Shaping a minibinder against a PTS EIIB domain

The surface this binder covers is made of two helical stretches and the loops beside them. It offers small glycines and serines, several hydrophobic side chains and two positively charged arginines. It belongs to the target, a PTS EIIB type-3 domain-containing protein from Ligilactobacillus agilis.

Target sequence: MKIMICCGAGMSSSVLVEQMKKAARKQGDDVEIRAMAAEALMQHLQFETYDVVMLGPQLAFMAARLEEFLKDKGPNGKAIPFEVINSLDYGRLRGAAVLARAKQLIKENQK

Starting minibinder, 69 residues: SNERREFIKSLLEKLENGDDETFEEIRNLMVEFYKKHPDDLEMLVIIDLQSGFSPKKFKEFLEKLLAED

Computed backbone of the complex, before any changes:
Amino acid sequence: MKIMICCGAGMSSSVLVEQMKKAARKQGDDVEIRAMAAEALMQHLQFETYDVVMLGPQLAFMAARLEEFLKDKGPNGKAIPFEVINSLDYGRLRGAAVLARAKQLIKENQK
Amino acid sequence: SNERREFIKSLLEKLENGDDETFEEIRNLMVEFYKKHPDDLEMLVIIDLQSGFSPKKFKEFLEKLLAED
Repeated sequence: MKIMICCGAGMSSSVLVEQMKKAARKQGDDVEIRAMAAEALMQHLQFETYDVVMLGPQLAFMAARLEEFLKDKGPNGKAIPFEVINSLDYGRLRGAAVLARAKQLIKENQK
Repeated sequence: SNERREFIKSLLEKLENGDDETFEEIRNLMVEFYKKHPDDLEMLVIIDLQSGFSPKKFKEFLEKLLAED
């Protein structure tokens, strides 16, 4: 499964992604986890798709725009599931919690 | 840590009594704290989160952090 973290220009998303990767290794999960700024992600989705997009809470102001953009960017032109990361989980670097939430969204979207 | 908790409490006091210049001062104080504690990756993340939060939202976030400790 492929998880995208949509982030700002700061270093915080790299720290969170590393914590998520550590949690995935402990669980034996086969996941790819990447981070991109929103503008880069919108261009990147022309070439590659993802199973879920999680938005950094510092970018919550653009959530509606990004959700609309993602409505047809998934496999077979379906929506990519999307959520703003809980600010406490982000601030406390709760990689396992963010990973678990991403997996739940993917599961809920499989119909 | 107790030092980190007391630092965050001091930021909340400033936010309750401050103006727009206070919000920039808080950022500088957090950067100085991180320079003294470069292994505090949570402080690095808090600094980054401030960039996208209003003063009110940032105050609420810090209050939630303290409540969890």

At the start, the binder's third helix lays Leu41, Glu42, Val45, Asp48 and Leu49 across the target. Binder Phe53, in the following loop, rests on target Pro57 and Gln58, and the binder's fourth helix runs along the target between Ser87 and Arg94.

Every structure and binding outcome here is computed rather than measured. Each mutant carries changes to the binder and is compared with the reference, the best design up to that point.

Q: True or false: changing lysine 64 to glutamate and glutamate 68 to aspartate strengthens predicted binding.

A: True, predicted binding improves. Both positions lie in the fourth helix. Lys64 packs against target Leu88, whereas Glu64 only grazes it. The shorter Asp68 keeps the salt bridges to target Arg92 and Arg94 and also leans on that leucine, while binder Phe61 trades target Leu88 for Gly91. A more negative helix may suit the nearby arginines, though neither change is tested alone. Both are carried into the new reference.

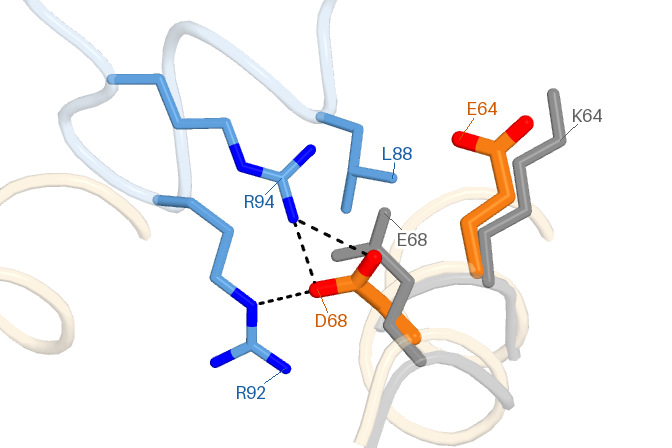
Glutamate 68 to aspartate and lysine 64 to glutamate near target Leu88, Arg92 and Arg94, with old side chains gray, new ones orange and target residues blue. Only one of the repeated predictions is pictured each time, with dashes for its possible hydrogen bonds; the text counts only contacts that most of the models share.

Q: Tell me what changing leucine 49 to glutamate does to predicted affinity.

A: It lowers it sharply. Leu49, in the third helix, nestles against target Pro57, Gln58 and Tyr90. With glutamate there, the binder cannot be placed reliably. The likely cost is burying a charge against proline and tyrosine rings, with no positive partner to compensate. The reference stays.

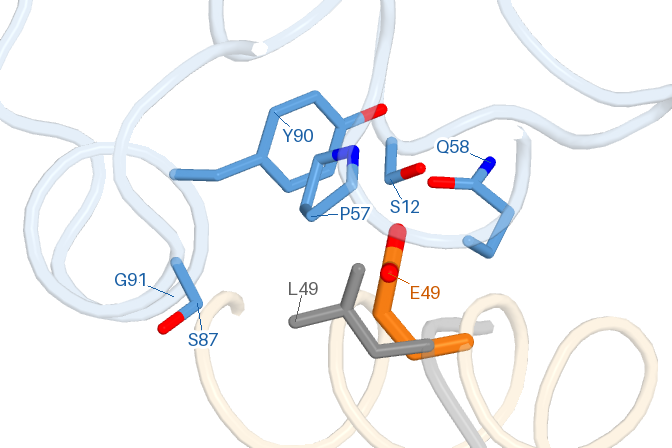
Leucine 49 to glutamate, with target Pro57, Gln58 and Tyr90.

Q: Would changing aspartate 48 to glutamate and lysine 57 to serine tighten or loosen the modelled grip?

A: Loosen it. Asp48 touches target Gly10 and Ser12 and hydrogen bonds to the serine. Glu48 keeps these contacts and adds bonds to the backbone of target Met11 and Ser12. In the fourth helix, however, Ser57 gives up the lysine's light contact with target Pro57, Ala60 and Ser87. Binder Phe53 also leaves target Pro57 and Gln58, and binder Phe61 leaves target Gly91. The lost packing may outweigh the added hydrogen bonds, and neither change is kept.

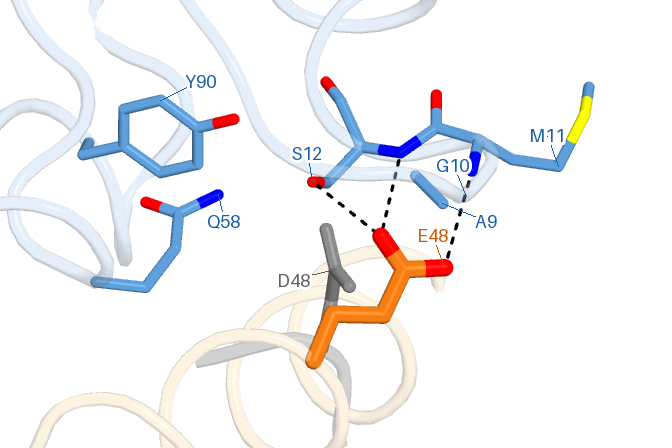
Aspartate 48 to glutamate, with target Gly10, Met11 and Ser12.

Q: Does changing valine 45 to tryptophan and aspartate 48 to leucine improve predicted binding?

A: No, it makes it far worse. Val45 fits against target Ser12, Tyr90 and Leu93, and Asp48, a helical turn away, bonds to that same serine. The mutant yields no convincing complex. Tryptophan may be too bulky, and a leucine side chain cannot hydrogen bond, so either could be responsible. Both are dropped.

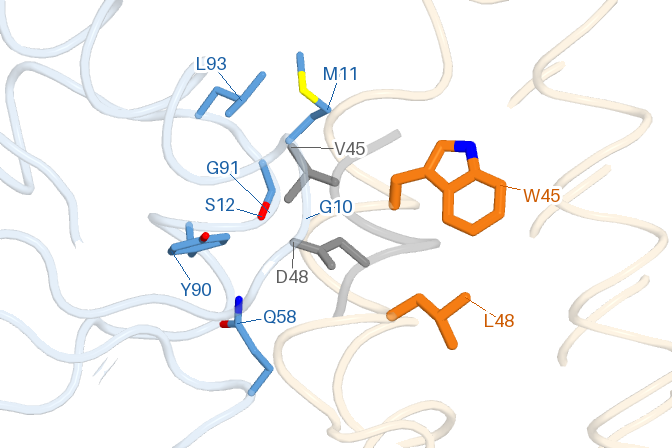
Valine 45 to tryptophan and aspartate 48 to leucine, laid onto the reference pose near target Ser12, Tyr90 and Leu93.

Q: Statement: changing leucine 49 to alanine, phenylalanine 61 to tyrosine and aspartate 68 to glutamate would impair recognition of the target. True?

A: True, predicted recognition is badly impaired. No dependable placement emerges. Alanine removes most of the side chain that meets target Pro57, Gln58 and Tyr90. Tyrosine adds a hydroxyl to the ring lying on target Ser87 and Gly91, and glutamate lengthens the acid facing the target arginines. Lost packing at binder position 49 is a plausible cause, but the three effects cannot be separated. The reference stands.

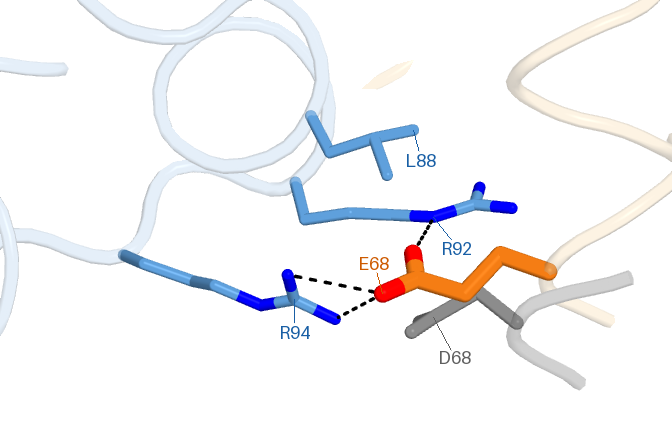
Aspartate 68 to glutamate, with target Leu88, Arg92 and Arg94.

Q: Is complex formation favoured or disfavoured by changing phenylalanine 53 to tryptophan and glutamate 64 to glutamine?

A: Neither; it is predicted to stay about the same. Trp53 keeps the loop's packing against target Pro57 and Gln58, reaches target Ser87 and hydrogen bonds to the proline's backbone. Gln64, like the glutamate, only brushes target Leu88. The loop seems to have room for a larger ring, but the extra contacts bring no clear gain, and the reference is retained.

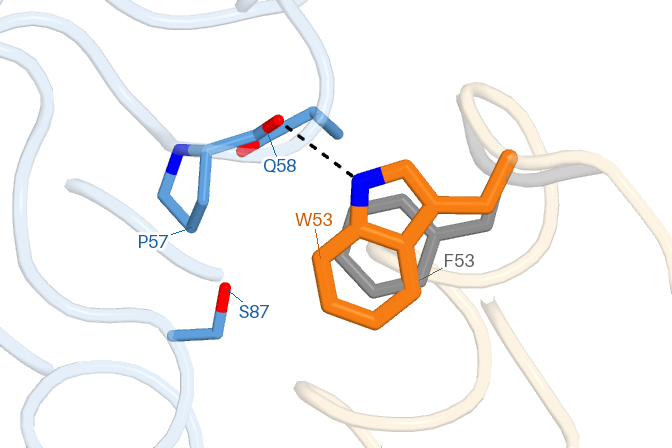
Phenylalanine 53 to tryptophan, with target Pro57, Gln58 and Ser87.

Q: True or false: changing leucine 49 to lysine and aspartate 69 to leucine strengthens binding.

A: False; predicted binding gets much weaker. The binder has no clear position on the target. Lysine puts a charge where leucine meets target Pro57, Gln58 and Tyr90, and replacing the terminal Asp69 removes a salt bridge to target Arg92. Taken with the earlier glutamate, this suggests that binder position 49 dislikes either charge, although the lost bridge may contribute. Neither change is kept.

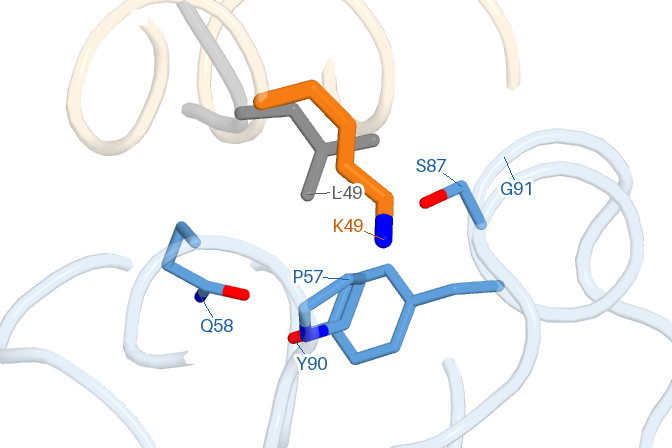
Leucine 49 to lysine, laid onto the reference pose near target Pro57, Gln58 and Tyr90.

Q: Tell me what changing phenylalanine 53 to tryptophan, phenylalanine 61 to tyrosine and aspartate 68 to glutamate does to computed affinity.

A: It lowers it. Trp53 again adds contact with target Ser87 and a bond to the backbone of target Pro57. Tyr61 holds target Ser87 but swaps Gly91 for Leu88. Glu68 keeps both salt bridges and loses the aspartate's packing against target Leu88. Since Trp53 also appears in a neutral mutant, suspicion falls on the other two changes, singly or together. The reference stays.

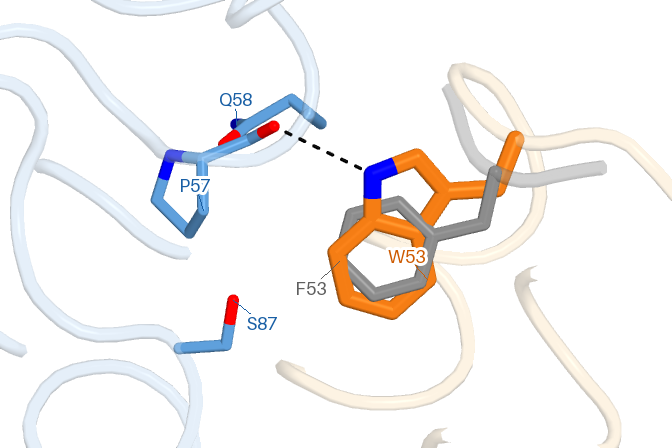
Phenylalanine 53 to tryptophan in this mutant, beside target Pro57, Gln58 and Ser87.

Q: Would changing isoleucine 8 to valine, isoleucine 26 to valine and leucine 65 to valine tighten or loosen the modelled grip?

A: Tighten it. Positions 8 and 26, in the binder's first and second helices, make no lasting contact with the target before or after. Leu65 packs against target Arg92 and makes a backbone hydrogen bond to it, while Val65 only skims target Leu88 and Arg92. These contacts do not explain the gain; perhaps smaller side chains let the helices settle differently. All three valines enter the reference.

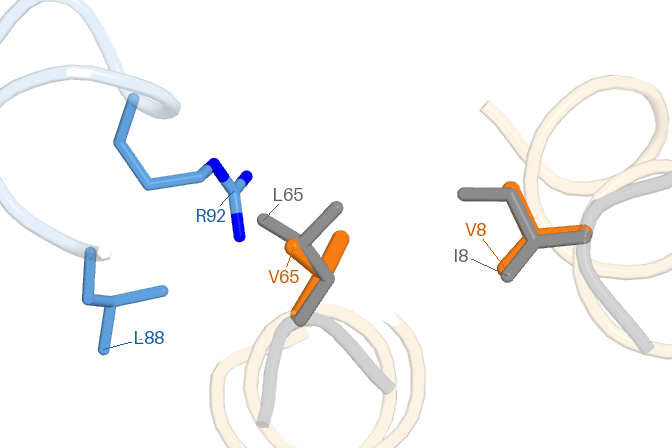
Leucine 65 to valine and isoleucine 8 to valine, with target Leu88 and Arg92.

Q: Does changing aspartate 48 to glutamate and phenylalanine 61 to valine improve binding?

A: No, predicted binding is far worse. No trustworthy arrangement is found. Glutamate lengthens the side chain that bonds to target Ser12, and valine removes the ring resting on target Ser87 and Gly91. The earlier Glu48 mutant still docks, so the missing ring may be the larger problem, though the two backgrounds differ. Both changes are discarded.

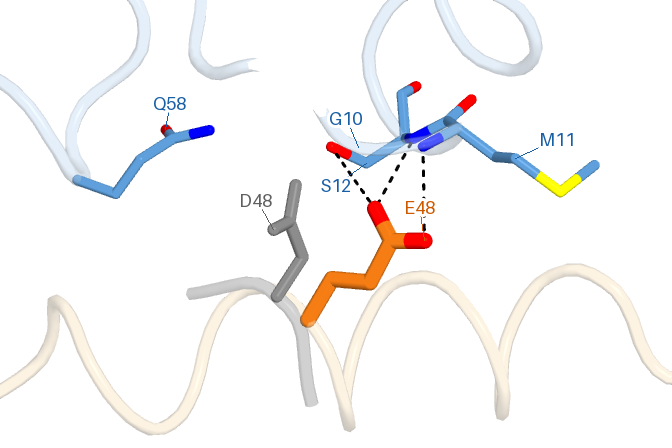
Aspartate 48 to glutamate, with target Gly10, Met11, Ser12 and Gln58.

Q: Statement: changing valine 45 to leucine and aspartate 48 to leucine would impair recognition. True?

A: True, recognition is expected to suffer greatly. The model cannot settle on a complex. As in the Trp45 mutant, more bulk faces target Ser12, Tyr90 and Leu93, and the aspartate that bonds to the serine is gone. Both mutants contain Leu48, so neither shows that size at position 45 is itself to blame. The reference stands.

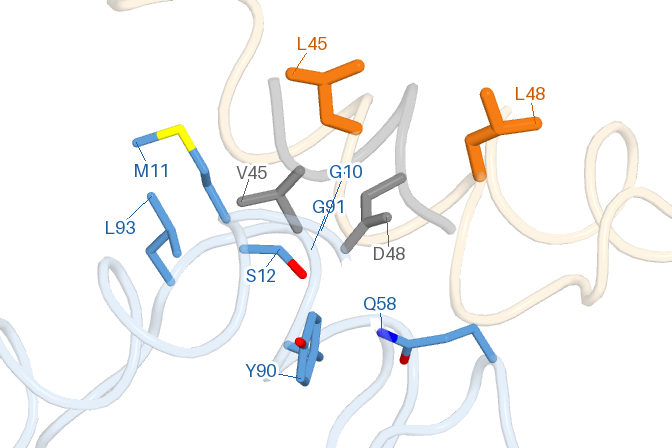
Valine 45 to leucine and aspartate 48 to leucine, laid onto the reference pose near target Ser12, Tyr90 and Leu93.

Q: Is complex formation favoured or disfavoured by changing glutamate 42 to asparagine and leucine 49 to phenylalanine?

A: Strongly disfavoured, in the prediction. Glu42 lies against target Arg92 and Leu93 and forms a salt bridge with the arginine; Asn42 instead bonds to the backbone of target Gly91. Phe49 keeps the leucine's partners and spreads onto target Ser87 and Gly91. Binder Leu44, Val45 and Asp48 gain contacts with target Met11, Gly91 and the Ser12 backbone respectively, while binder Phe61 loses target Gly91. The added contacts apparently cannot offset the lost salt bridge, crowding by the new ring, or both. Neither change is kept.

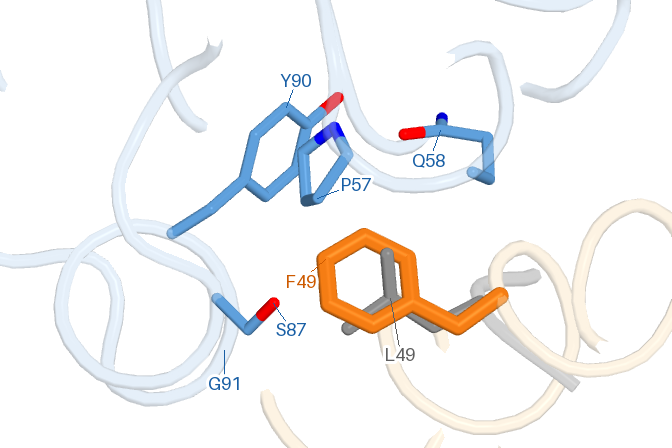
Leucine 49 to phenylalanine, with target Pro57, Gln58, Ser87, Tyr90 and Gly91.

Q: True or false: changing glutamate 42 to aspartate, glutamate 64 to lysine and aspartate 68 to asparagine strengthens binding.

A: False; computed binding gets much weaker. The binder's placement becomes uncertain. In the reference, Glu42 pairs with target Arg92, Asp68 pairs with target Arg92 and Arg94, and Glu64 grazes target Leu88. Shortening one acid, neutralising another and reversing the charge of the third probably spoils the match to this positive patch. The reference stays.

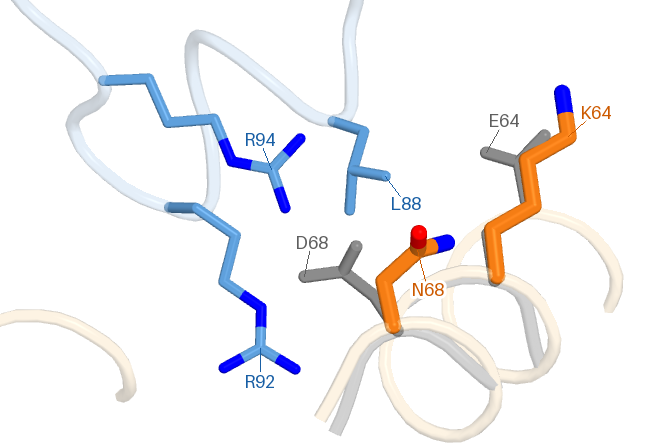
Aspartate 68 to asparagine and glutamate 64 to lysine, with target Leu88, Arg92 and Arg94.

Q: Tell me what changing phenylalanine 61 to serine does to predicted affinity.

A: It lowers it steeply. Phe61 covers target Ser87 and Gly91, and with serine no reliable complex appears. This change is made alone, so the loss belongs to position 61. Glycine leaves the target backbone open to a flat ring, which a small polar group presumably cannot replace. The ring may also support the binder's own fold. Phenylalanine stays.

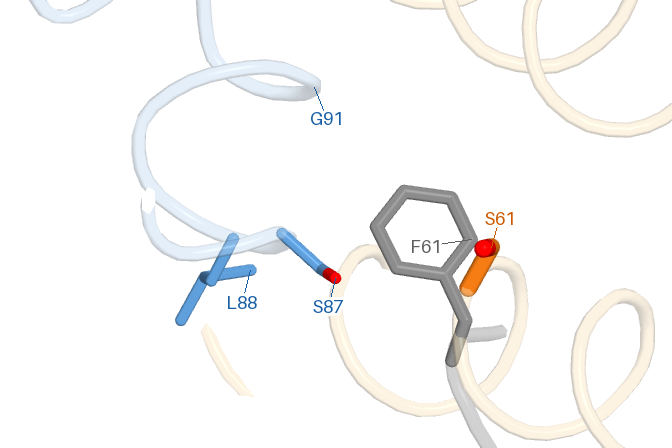
Phenylalanine 61 to serine, laid onto the reference pose near target Ser87, Leu88 and Gly91.

Q: Would changing phenylalanine 61 to glutamine and aspartate 69 to tyrosine tighten or loosen the expected grip?

A: Loosen it greatly. The mutant finds no definite seat on the target. It lacks both the ring over target Ser87 and Gly91 and the terminal acidic side chain that pairs with target Arg92. The serine result suggests that losing the ring could be enough, but Tyr69 may add to the damage. Both changes are dropped.

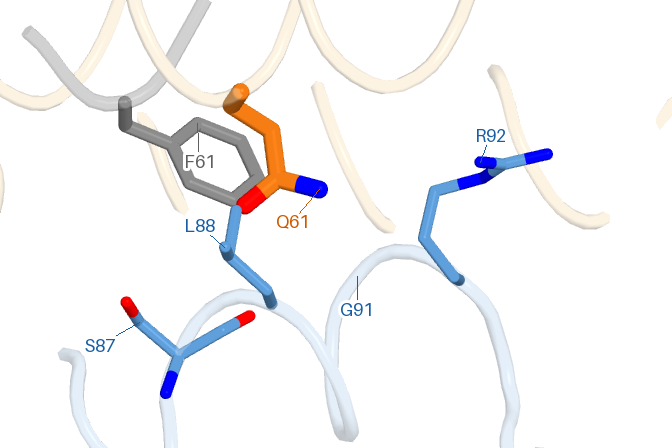
Phenylalanine 61 to glutamine, with target Ser87, Leu88, Gly91 and Arg92.

Q: Does changing valine 45 to alanine improve predicted binding?

A: Yes. Val45 touches target Ser12, Tyr90 and Leu93; Ala45 keeps the last two and exchanges the serine for target Gly91. Binder Leu44 now reaches target Met11 and Ser12, and binder Asp48 meets target Gly10, although binder Phe61 loses target Gly91. The smaller side chain seems to let the third helix sit closer, and alanine also suits helices better than valine. The change is kept.

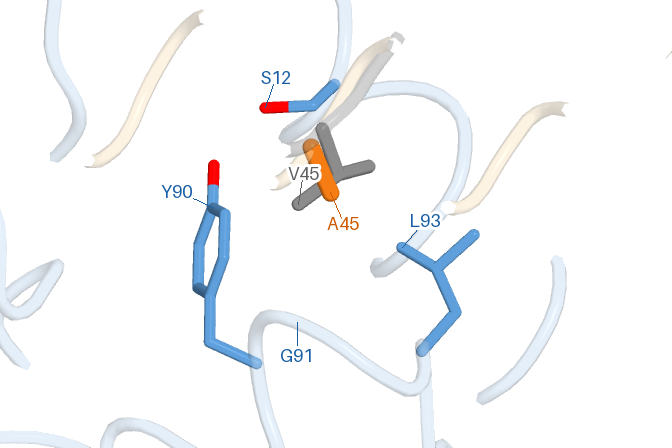
Valine 45 to alanine, with target Ser12, Tyr90, Gly91 and Leu93.

This last mutant is the best design overall. It differs from the start by Val8, Val26, Ala45, Glu64, Val65 and Asp68, and is predicted to bind far better, with a confidently modelled interface.

Final sequence: SNERREFVKSLLEKLENGDDETFEEVRNLMVEFYKKHPDDLEMLAIIDLQSGFSPKKFKEFLEEVLADD

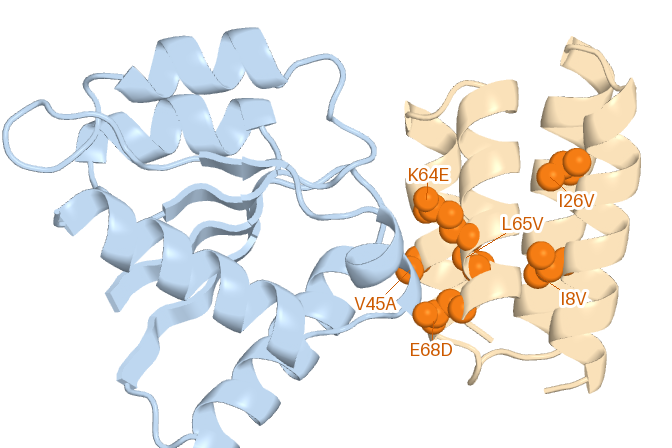
The whole final complex, with the target pale blue, the binder pale orange and the side chains that differ from the start as orange spheres.

Against this target, the predictions favour a close-fitting third helix: a small alanine at binder position 45 against target Tyr90, Gly91 and Leu93, leucine at 49 against target Pro57, Gln58 and Tyr90, and aspartate at 48 to hydrogen bond with target Ser12 and the adjoining backbone. Binder Leu41 and Leu44 extend the packing to target Val15 and Met11. They also favour phenylalanine at binder position 61 beside target Ser87, an aromatic ring at binder position 53, and acids at binder positions 42, 68 and 69 around target Arg92 and Arg94.

The clearest things to avoid in the binder are glutamate at 49 and serine at 61, each predicted to be very harmful alone. Combined changes also caution, less directly, against other replacements at those two positions, bulk at 45 together with leucine at 48, and weakening the acidic group of residues that faces the target's arginines.